A protein surface that mixes flexible lysines and glutamines with exposed backbone and nonpolar side chains poses a double problem: a binder must replace the water around the polar groups while fitting closely against the rest. Such a site, made of helices and adjoining loops, was presented to an antibody Fv by the zinc finger Ogr/Delta-type domain-containing protein of Chroococcidiopsis.

Target sequence: MKQLFSSMTCCPYCGSPITLASAENIYGRKGFGRVWICTKYPDCDAYVGAHQNGSPKGSLANRQLREWRQAAHAAFDPVWQSGKMTRNAAYKWLSQQLGISKSQTHIAMFDLDRCRAVVELMQSYEKNEL

Starting Fv: VH: QVQLQESGPGLVKPSETLSLTCTVSGFSISVKAWHWVRQAPGKGLEWLGTIYGEGETDYNTPFTSRLTISVDTSKNQFSLKLSSVTAADTAVYYCARPGIFGFDHWGQGTLVTVSS VL: EIVLTQSPDFQSVTPKEKVTITCRASQSVYSFLHWYQQKPDQSPKLLIKHASKLASGIPSRFSGSGSGTDFTLTINSLEAEDAATYYCQQTYDDPDTFGQGTKLEIK

In silico complex, binder last:
């Protein structure tokens, strides 16, 4: 159950309303689906992708947090994409390493500190694989 | 030097609550998950449950109605309470920490006997 | 729940011999299988992690192999200090489960 969806009525950065809109408002072209976005965009640059059914893929994030979530994904996703683990087992493992319950271990919901922890963990993981 | 140490009463009467504490030194309890495992005399190892840094828990199914695991981050401790105990709950109780793979640190274990 | 079945339950062995212990999972656990050594009145000690990786401080005479459902722990030249009970553990799926144990004694 995504606790975040029920609490996403206003932007966590500036308090303005949020709305579901075409991602072309960000990328300038069609074909990227929809986003939940702060109505003060671009002055408040918070958004998050939406699924086909309109539900959010995570919590609203400004540029800095989006970049860190991308870094965390880049560090972590190869573990299960390479076939070393299944996706479910990789997320169970990540949950154990970070001390975050399995239901709350979702990089699209992580704050900056948790994203940094993923990156640092994956550096340590690489050392243990050697 | 990460160390885990179990403490608590070694004798508990039937129908009462078994209560144990694991004290962690050399590592912050809030940055990993933590486990309780037990071993009945002459038997194998049984995973009881896991606690996460913000107090969330996962319990092994047979224990969901009787088991409470909690964390006290200010003391760097986590605890186990098992209610309505019987002789079947007599065991050595271990706390453990997951490494990158497997449980790489275990407490010394503490025997809890359930007897009148 | 994933059941782990070890073989043999018990083995009496001569020093310097090669010892093989098996662990079979009721469904695939990929490589999320770990081996522990437990001596009397001691806590378990991690020997082999992730099917085949030697844990810190463990002698090289210990090795692990396998993936999926069939796993093997090998002690290449048994030492007297290796008398213990050995357990496999899977961490692939909840609940974490352990094998029933294999007790090794020295002749």
């Amino acid at each position: 159950m995504k606790q975040l969806f029920s609490s996403m009525t206003c932007c966590p950065y500036c308090g303005s309303p949020i709305t579901l809109a075409s991602a072309e408002n960000i990328y300038g072209r069609k074909g990227f689906g929809r986003v939940w976005i702060c109505t003060k965009y671009p002055d408040c640059d918070a958004y998050v992708g939406a699924h086909q059914n309109g539900s959010p893929k995570g919590s609203l994030a400004n540029r800095q947090l989006r970049e860190w979530r991308q870094a965390a994904h880049a560090a972590f996703d190869p573990v299960w994409q390479s076939g070393k683990m299944t996706r479910n087992a990789a997320y169970k493992w990540l949950s154990q390493q970070l001390g975050i319950s399995k239901s709350q271990t979702h990089i699209a919901m992580f704050d900056l500190d948790r994203c940094r922890a993923v990156v640092e963990l994956m550096q340590s993981y690489e050392k243990n694989e050697l | 030097q990460v160390q885990l140490q179990e403490s608590g009463p070694g004798l508990v009467k039937p129908s009462e609550t078994l209560s144990l504490t694991c004290t962690v030194s050399g590592f912050s309890i809030s940055v990993k998950a933590w486990h309780w495992v037990r071993q009945a005399p002459g038997k194998g190892l049984e995973w009881l449950g896991t606690i996460y840094g913000e107090g969330e828990t996962d319990y092994n199914t047979p224990f969901t109605s009787r088991l409470t695991i909690s964390v006290d981050t200010s003391k760097n401790q986590f605890s186990l309470k098992l209610s309505s105990v019987t002789a079947a709950d007599t065991a050595v109780y271990y706390c453990a920490r997951p490494g990158i793979f497997g449980f790489d640190h275990w407490g010394q274990g503490t025997l809890v006997t359930v007897s009148s | 729940e994933i059941v782990l079945t070890q073989s043999p339950d018990f083995q009496s062995v001569t020093p310097k011999e090669k010892v093989t212990i098996t662990c079979r999972a009721s469904q695939s656990v990929y490589s999320f299988l770990h081996w522990y050594q437990q001596k009397p009145d001691q806590s378990p000690k991690l020997l082999i992690k992730h099917a085949s990786k030697l844990a810190s401080g463990i002698p090289s005479r210990f090795s692990g192999s396998g993936s999926g459902t069939d796993f093997t722990l090998t002690i290449n030249s048994l030492e007297a200090e290796d008398a213990a009970t050995y357990y496999c553990q899977q961490t692939y799926d909840d609940p974490d489960t352990f094998g029933q144990g294999t007790k090794l004694e020295i002749k």

Every structure and binding verdict here came from computation, not experiment. Binder residues carry H: or L: for the heavy or light chain, target residues have no prefix, and numbering is sequential along each chain. Each step compared one swap with the reference, the best design up to that point.

## Step 1: H:Y52->Q

Introducing H:Y52->Q gave looser predicted binding. In CDR-H2, the tyrosine had rested against the target loop of G99, I100 and S101. The variant could not be placed reliably, but a flexible amide was probably a poor substitute for a broad ring.

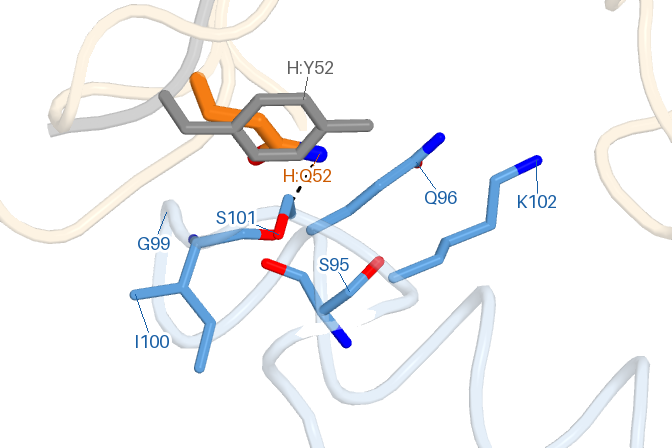
H:Y52->Q near G99, I100 and S101, with the old side chain gray, the new one orange and target residues blue. Throughout, dashed lines are the polar contacts of just the one model drawn; only those that persist from model to model count as bonds in the text.

## Step 2: H:S30->G

H:S30->G read as a non-event for modelled binding. The CDR-H1 serine had only grazed L98, and glycine grazed L98 and G99, suggesting that the hydroxyl contributed little. L:K53 gained contacts with E129 elsewhere, but the reference stayed.

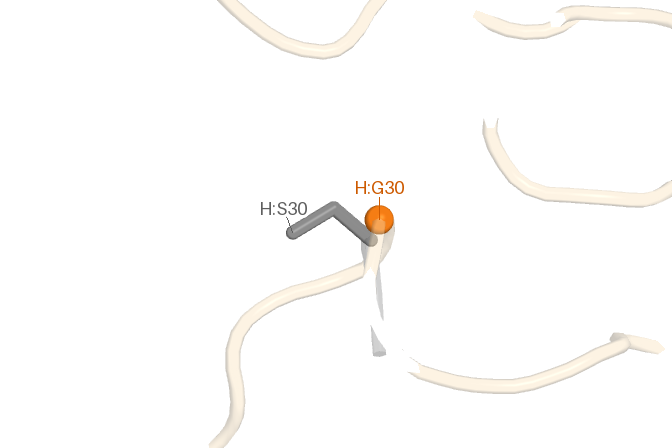
H:S30->G, with no target residue near enough to be drawn.

## Step 3: L:T91->E

The computed consequence of L:T91->E was greatly weakened binding. This CDR-L3 threonine had hydrogen-bonded to K92 through its backbone. Glutamate might seem a natural partner for lysine, yet no dependable pose emerged. The longer, charged side chain may have lacked room near W93.

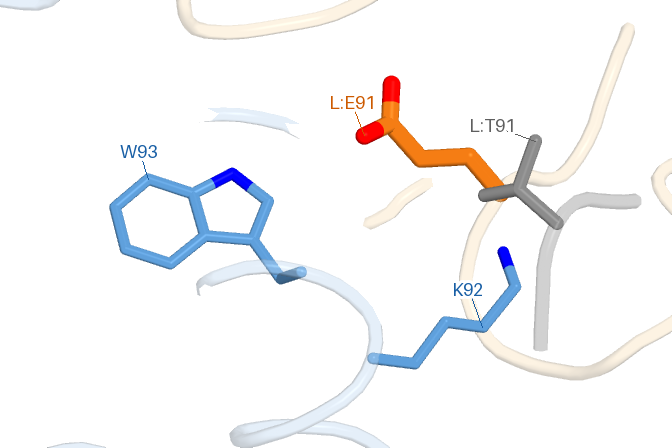
L:T91->E beside target K92 and W93.

## Step 4: H:G99->I

Relative to the reference, H:G99->I made the predicted interaction far weaker. The glycine backbone in CDR-H3 had hydrogen-bonded to Q97. The variant's placement was uncertain, but a branched side chain could have obstructed that close approach or distorted the loop.

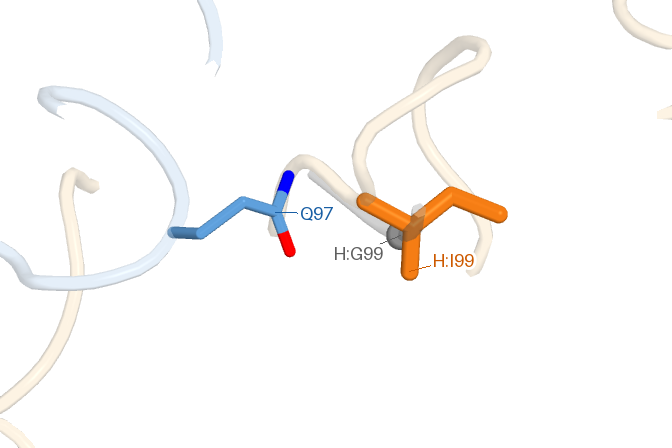
H:G99->I near target Q97, with the variant laid onto the earlier design's pose.

## Step 5: H:K32->G

With H:K32->G introduced, modelled binding became much looser. The CDR-H1 lysine had donated a hydrogen bond to Q97. Removing its side chain presumably cost that bond and made the loop more flexible, though no trustworthy pose was available to confirm this.

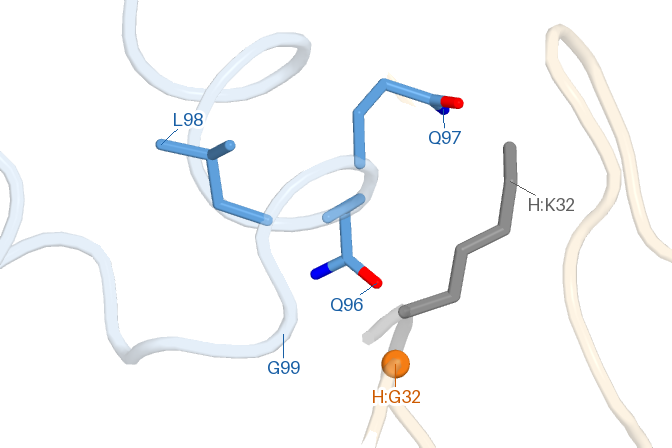
H:K32->G beside the target stretch from Q96 to G99.

## Step 6: L:D94->S

L:D94->S amounted to no real change in predicted binding and was not kept. The CDR-L3 aspartate had formed salt bridges with K92 and K102, whereas serine merely brushed K92. The bridge from H:D58 to K102 also vanished. These ion pairs may have done little more than repay the cost of shedding water.

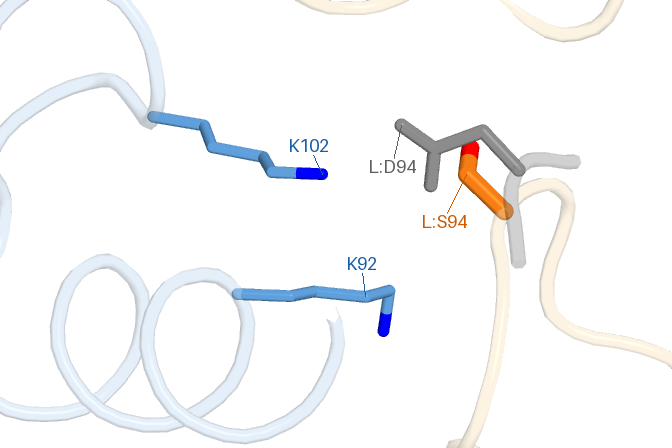
L:D94->S with target K92 and K102.

## Step 7: H:Y52->S

H:Y52->S resulted in sharply weakened computed binding and no reliable pose. Serine retained a hydroxyl but lacked the ring that had covered target G99, I100 and S101. Together with the milder loss for glutamine, this suggested that the loop needed a large packing surface.

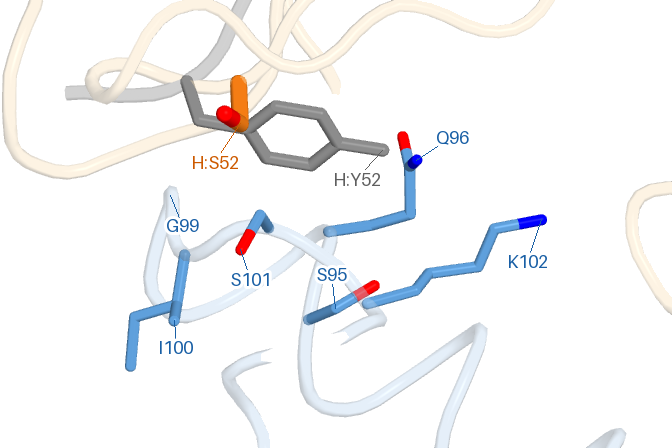
H:Y52->S facing target G99, I100 and S101.

## Step 8: H:F101->I

Compared with the reference, H:F101->I left the modelled interaction far weaker. The CDR-H3 phenylalanine had leaned on Y125, and the new contacts could not be established. Isoleucine was also hydrophobic, so the ring's flat shape or reach probably mattered.

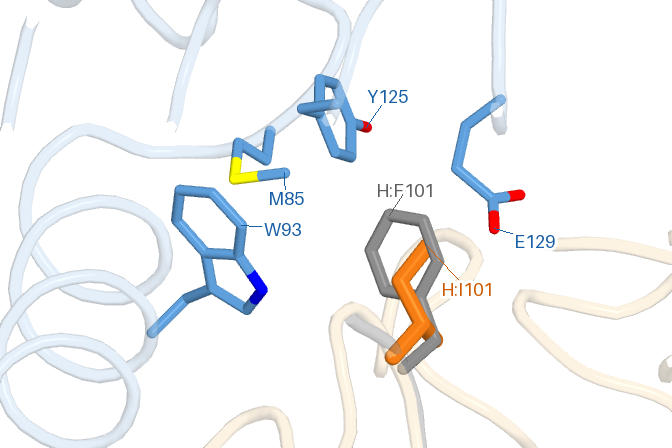
H:F101->I among target M85, W93, Y125 and E129.

## Step 9: H:A33->S

When H:A33->S was introduced, predicted binding held steady, and alanine stayed. Both residues at this CDR-H1 position lay against Q96 and shared a main-chain hydrogen bond with it. New contacts from other binder residues to Q97 and W93 may have offset the lost bond between H:H35 and Q96.

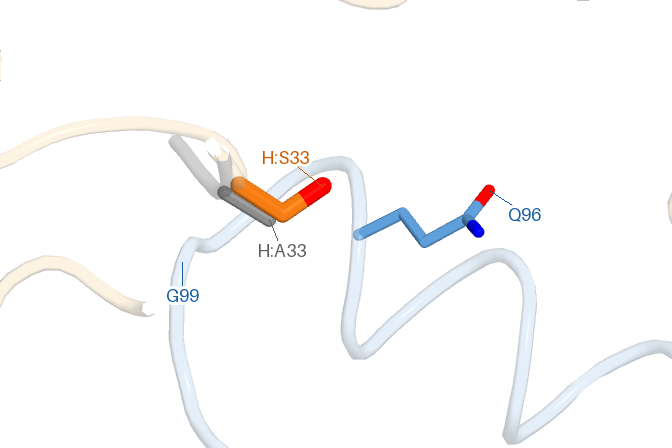
H:A33->S next to target Q96 and G99.

## Step 10: L:Y92->D

L:Y92->D counted as a loss for computed binding. The CDR-L3 tyrosine had covered A89, and the variant had no well-defined pose. A short, strongly hydrated carboxylate was likely a poor match for alanine's methyl group.

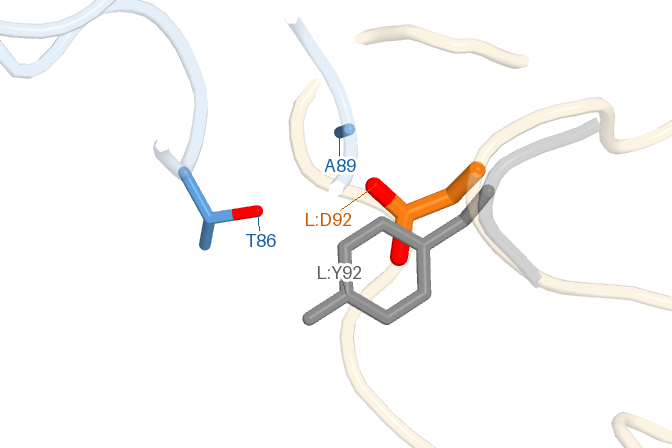
L:Y92->D near target T86 and A89.

## Step 11: H:F101->V

The predicted consequence of H:F101->V was severely weakened binding. As with isoleucine, the complex could not be modelled with confidence. The shared result supported the inference that branched aliphatic side chains could not replace the ring against Y125.

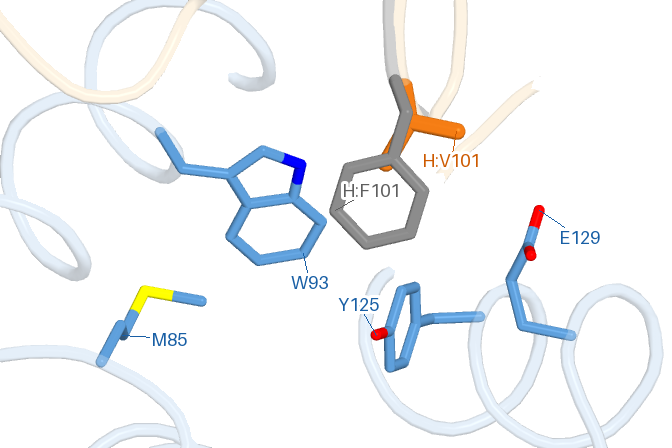
H:F101->V with target M85, W93, Y125 and E129.

## Step 12: H:I100->Y

Relative to the reference, H:I100->Y made the predicted interaction stronger, and the variant became the new reference. Tyrosine preserved this CDR-H3 position's backbone hydrogen bond to W93, added a bond to S124 and settled against Y125 and E129. Framework residue L:K49 also gained a salt bridge with E129. The longer, polar-tipped ring apparently reached helix surface that isoleucine had left unused.

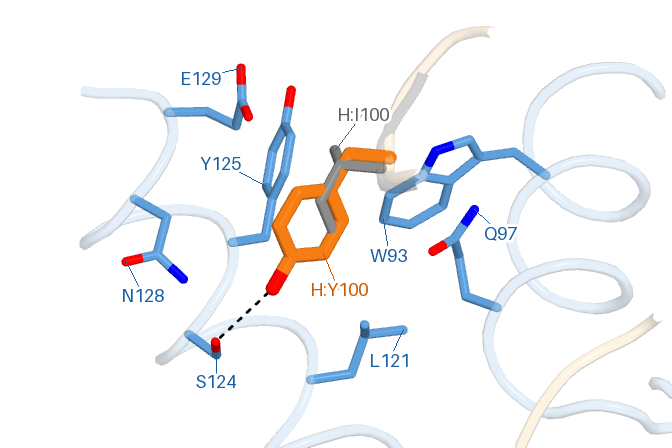
H:I100->Y among target W93, S124, Y125 and E129.

## Step 13: H:V31->K

Introducing H:V31->K gave tighter modelled binding, and the swap was carried forward. Valine and lysine alike only skimmed Q97, L98 and G99 from CDR-H1, so the contacts did not explain the gain.

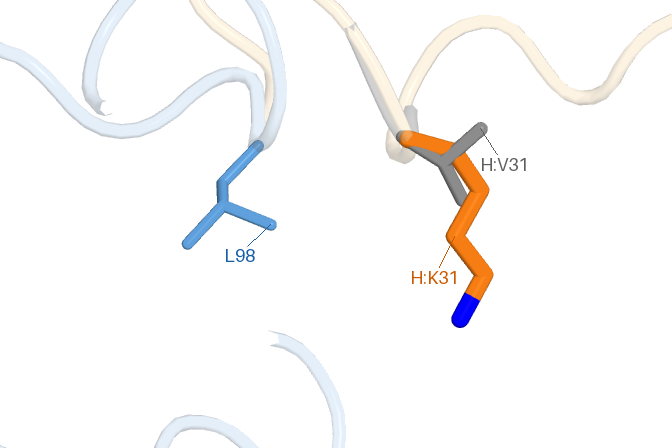
H:V31->K beside target L98.

## Step 14: L:K53->R

L:K53->R proved neutral for predicted binding and was set aside. The CDR-L2 lysine had hydrogen-bonded to the backbone of E129, while arginine lay against that residue and formed a salt bridge. Either cation seemed to suit this acidic partner.

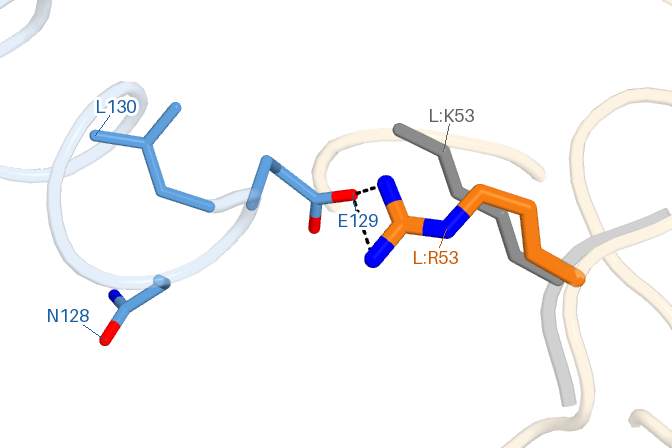
L:K53->R near target N128, E129 and L130.

## Step 15: H:P98->A

The outcome of H:P98->A was greatly weakened computed binding. Both residues made only glancing contact with Q96, although the bond from L:K53 to the E129 backbone was lost. Local contacts hardly accounted for so large a drop. Proline's ring may have held CDR-H3 in shape.

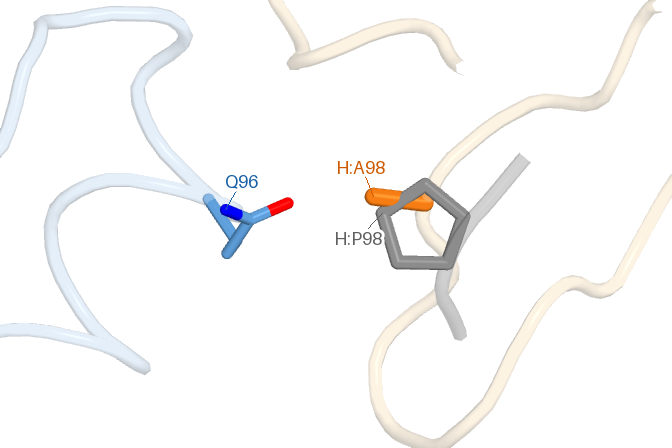
H:P98->A next to target Q96.

## Step 16: H:D58->Q

Against the reference, H:D58->Q made the modelled interaction neither stronger nor weaker, so aspartate remained. Its salt bridge from CDR-H2 to K102 gave way to a faint contact, while H:E56 gained a hydrogen bond to S101. As in step 6, pairing with K102 appeared dispensable.

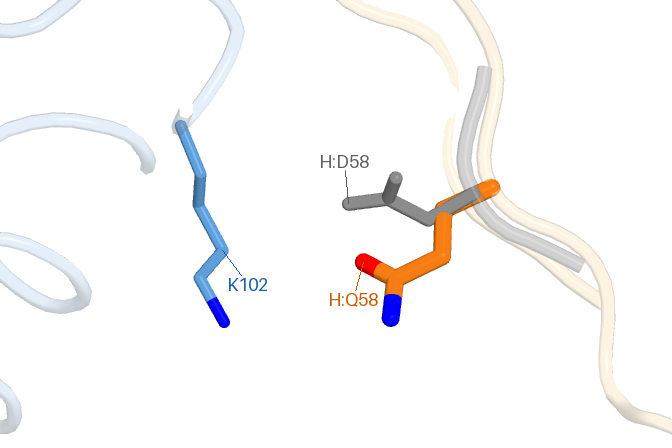
H:D58->Q facing target K102.

## Step 17: L:F32->L

With L:F32->L in place, predicted binding tightened, and the swap was kept. Both CDR-L1 side chains rested on M85. L:Y92 gained packing with T86, while the bond from H:Y52 to Q96 and the contact of L:Y30 with K84 disappeared. Leucine may have fitted the methionine better, but these mixed changes left the cause open.

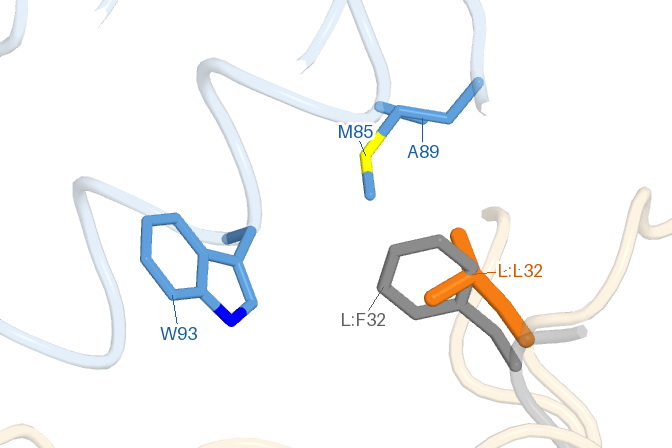
L:F32->L among target M85, A89 and W93.

## What the site asked of a binder

The best design combined H:I100->Y, H:V31->K and L:F32->L. It ranked far above the start in predicted binding, with a confidently modelled interface.

Final Fv: VH: QVQLQESGPGLVKPSETLSLTCTVSGFSISKKAWHWVRQAPGKGLEWLGTIYGEGETDYNTPFTSRLTISVDTSKNQFSLKLSSVTAADTAVYYCARPGYFGFDHWGQGTLVTVSS VL: EIVLTQSPDFQSVTPKEKVTITCRASQSVYSLLHWYQQKPDQSPKLLIKHASKLASGIPSRFSGSGSGTDFTLTINSLEAEDAATYYCQQTYDDPDTFGQGTKLEIK

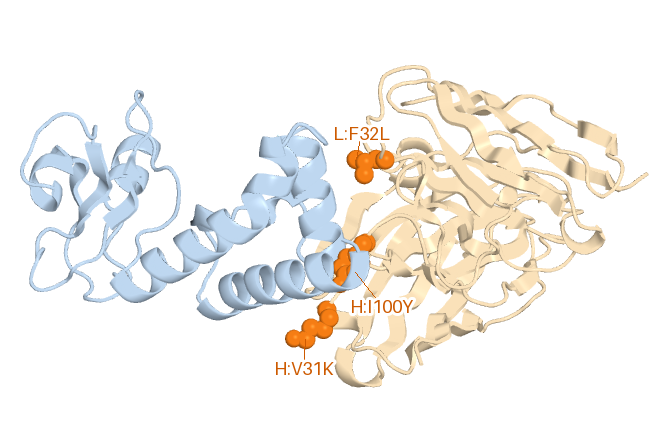
The whole final complex, with the target pale blue, the binder pale orange and the side chains changed from the start as orange spheres.

The predictions favored aromatic rings at H:Y52 against the G99 to S101 loop, at H:Y100 and H:F101 against Y125, and at L:Y92 over A89. Beside M85 they preferred leucine at L:32, and at H:31 they preferred lysine to valine for no evident reason.

Hydrogen bonds to K92, Q96 and Q97 formed the polar core. There the models favored keeping lysine at H:32, glycine at H:99 and threonine at L:91, with proline at H:98 as a likely support, and they accepted alanine or serine at H:33. The acids at L:94 and H:58 could each be made neutral, and lysine or arginine served at L:53.

The swaps to avoid, by these predictions, were those that removed the rings at H:52, H:101 or L:92, stripped the H:32 side chain, added bulk at H:99, placed glutamate at L:91 or gave up the CDR-H3 proline.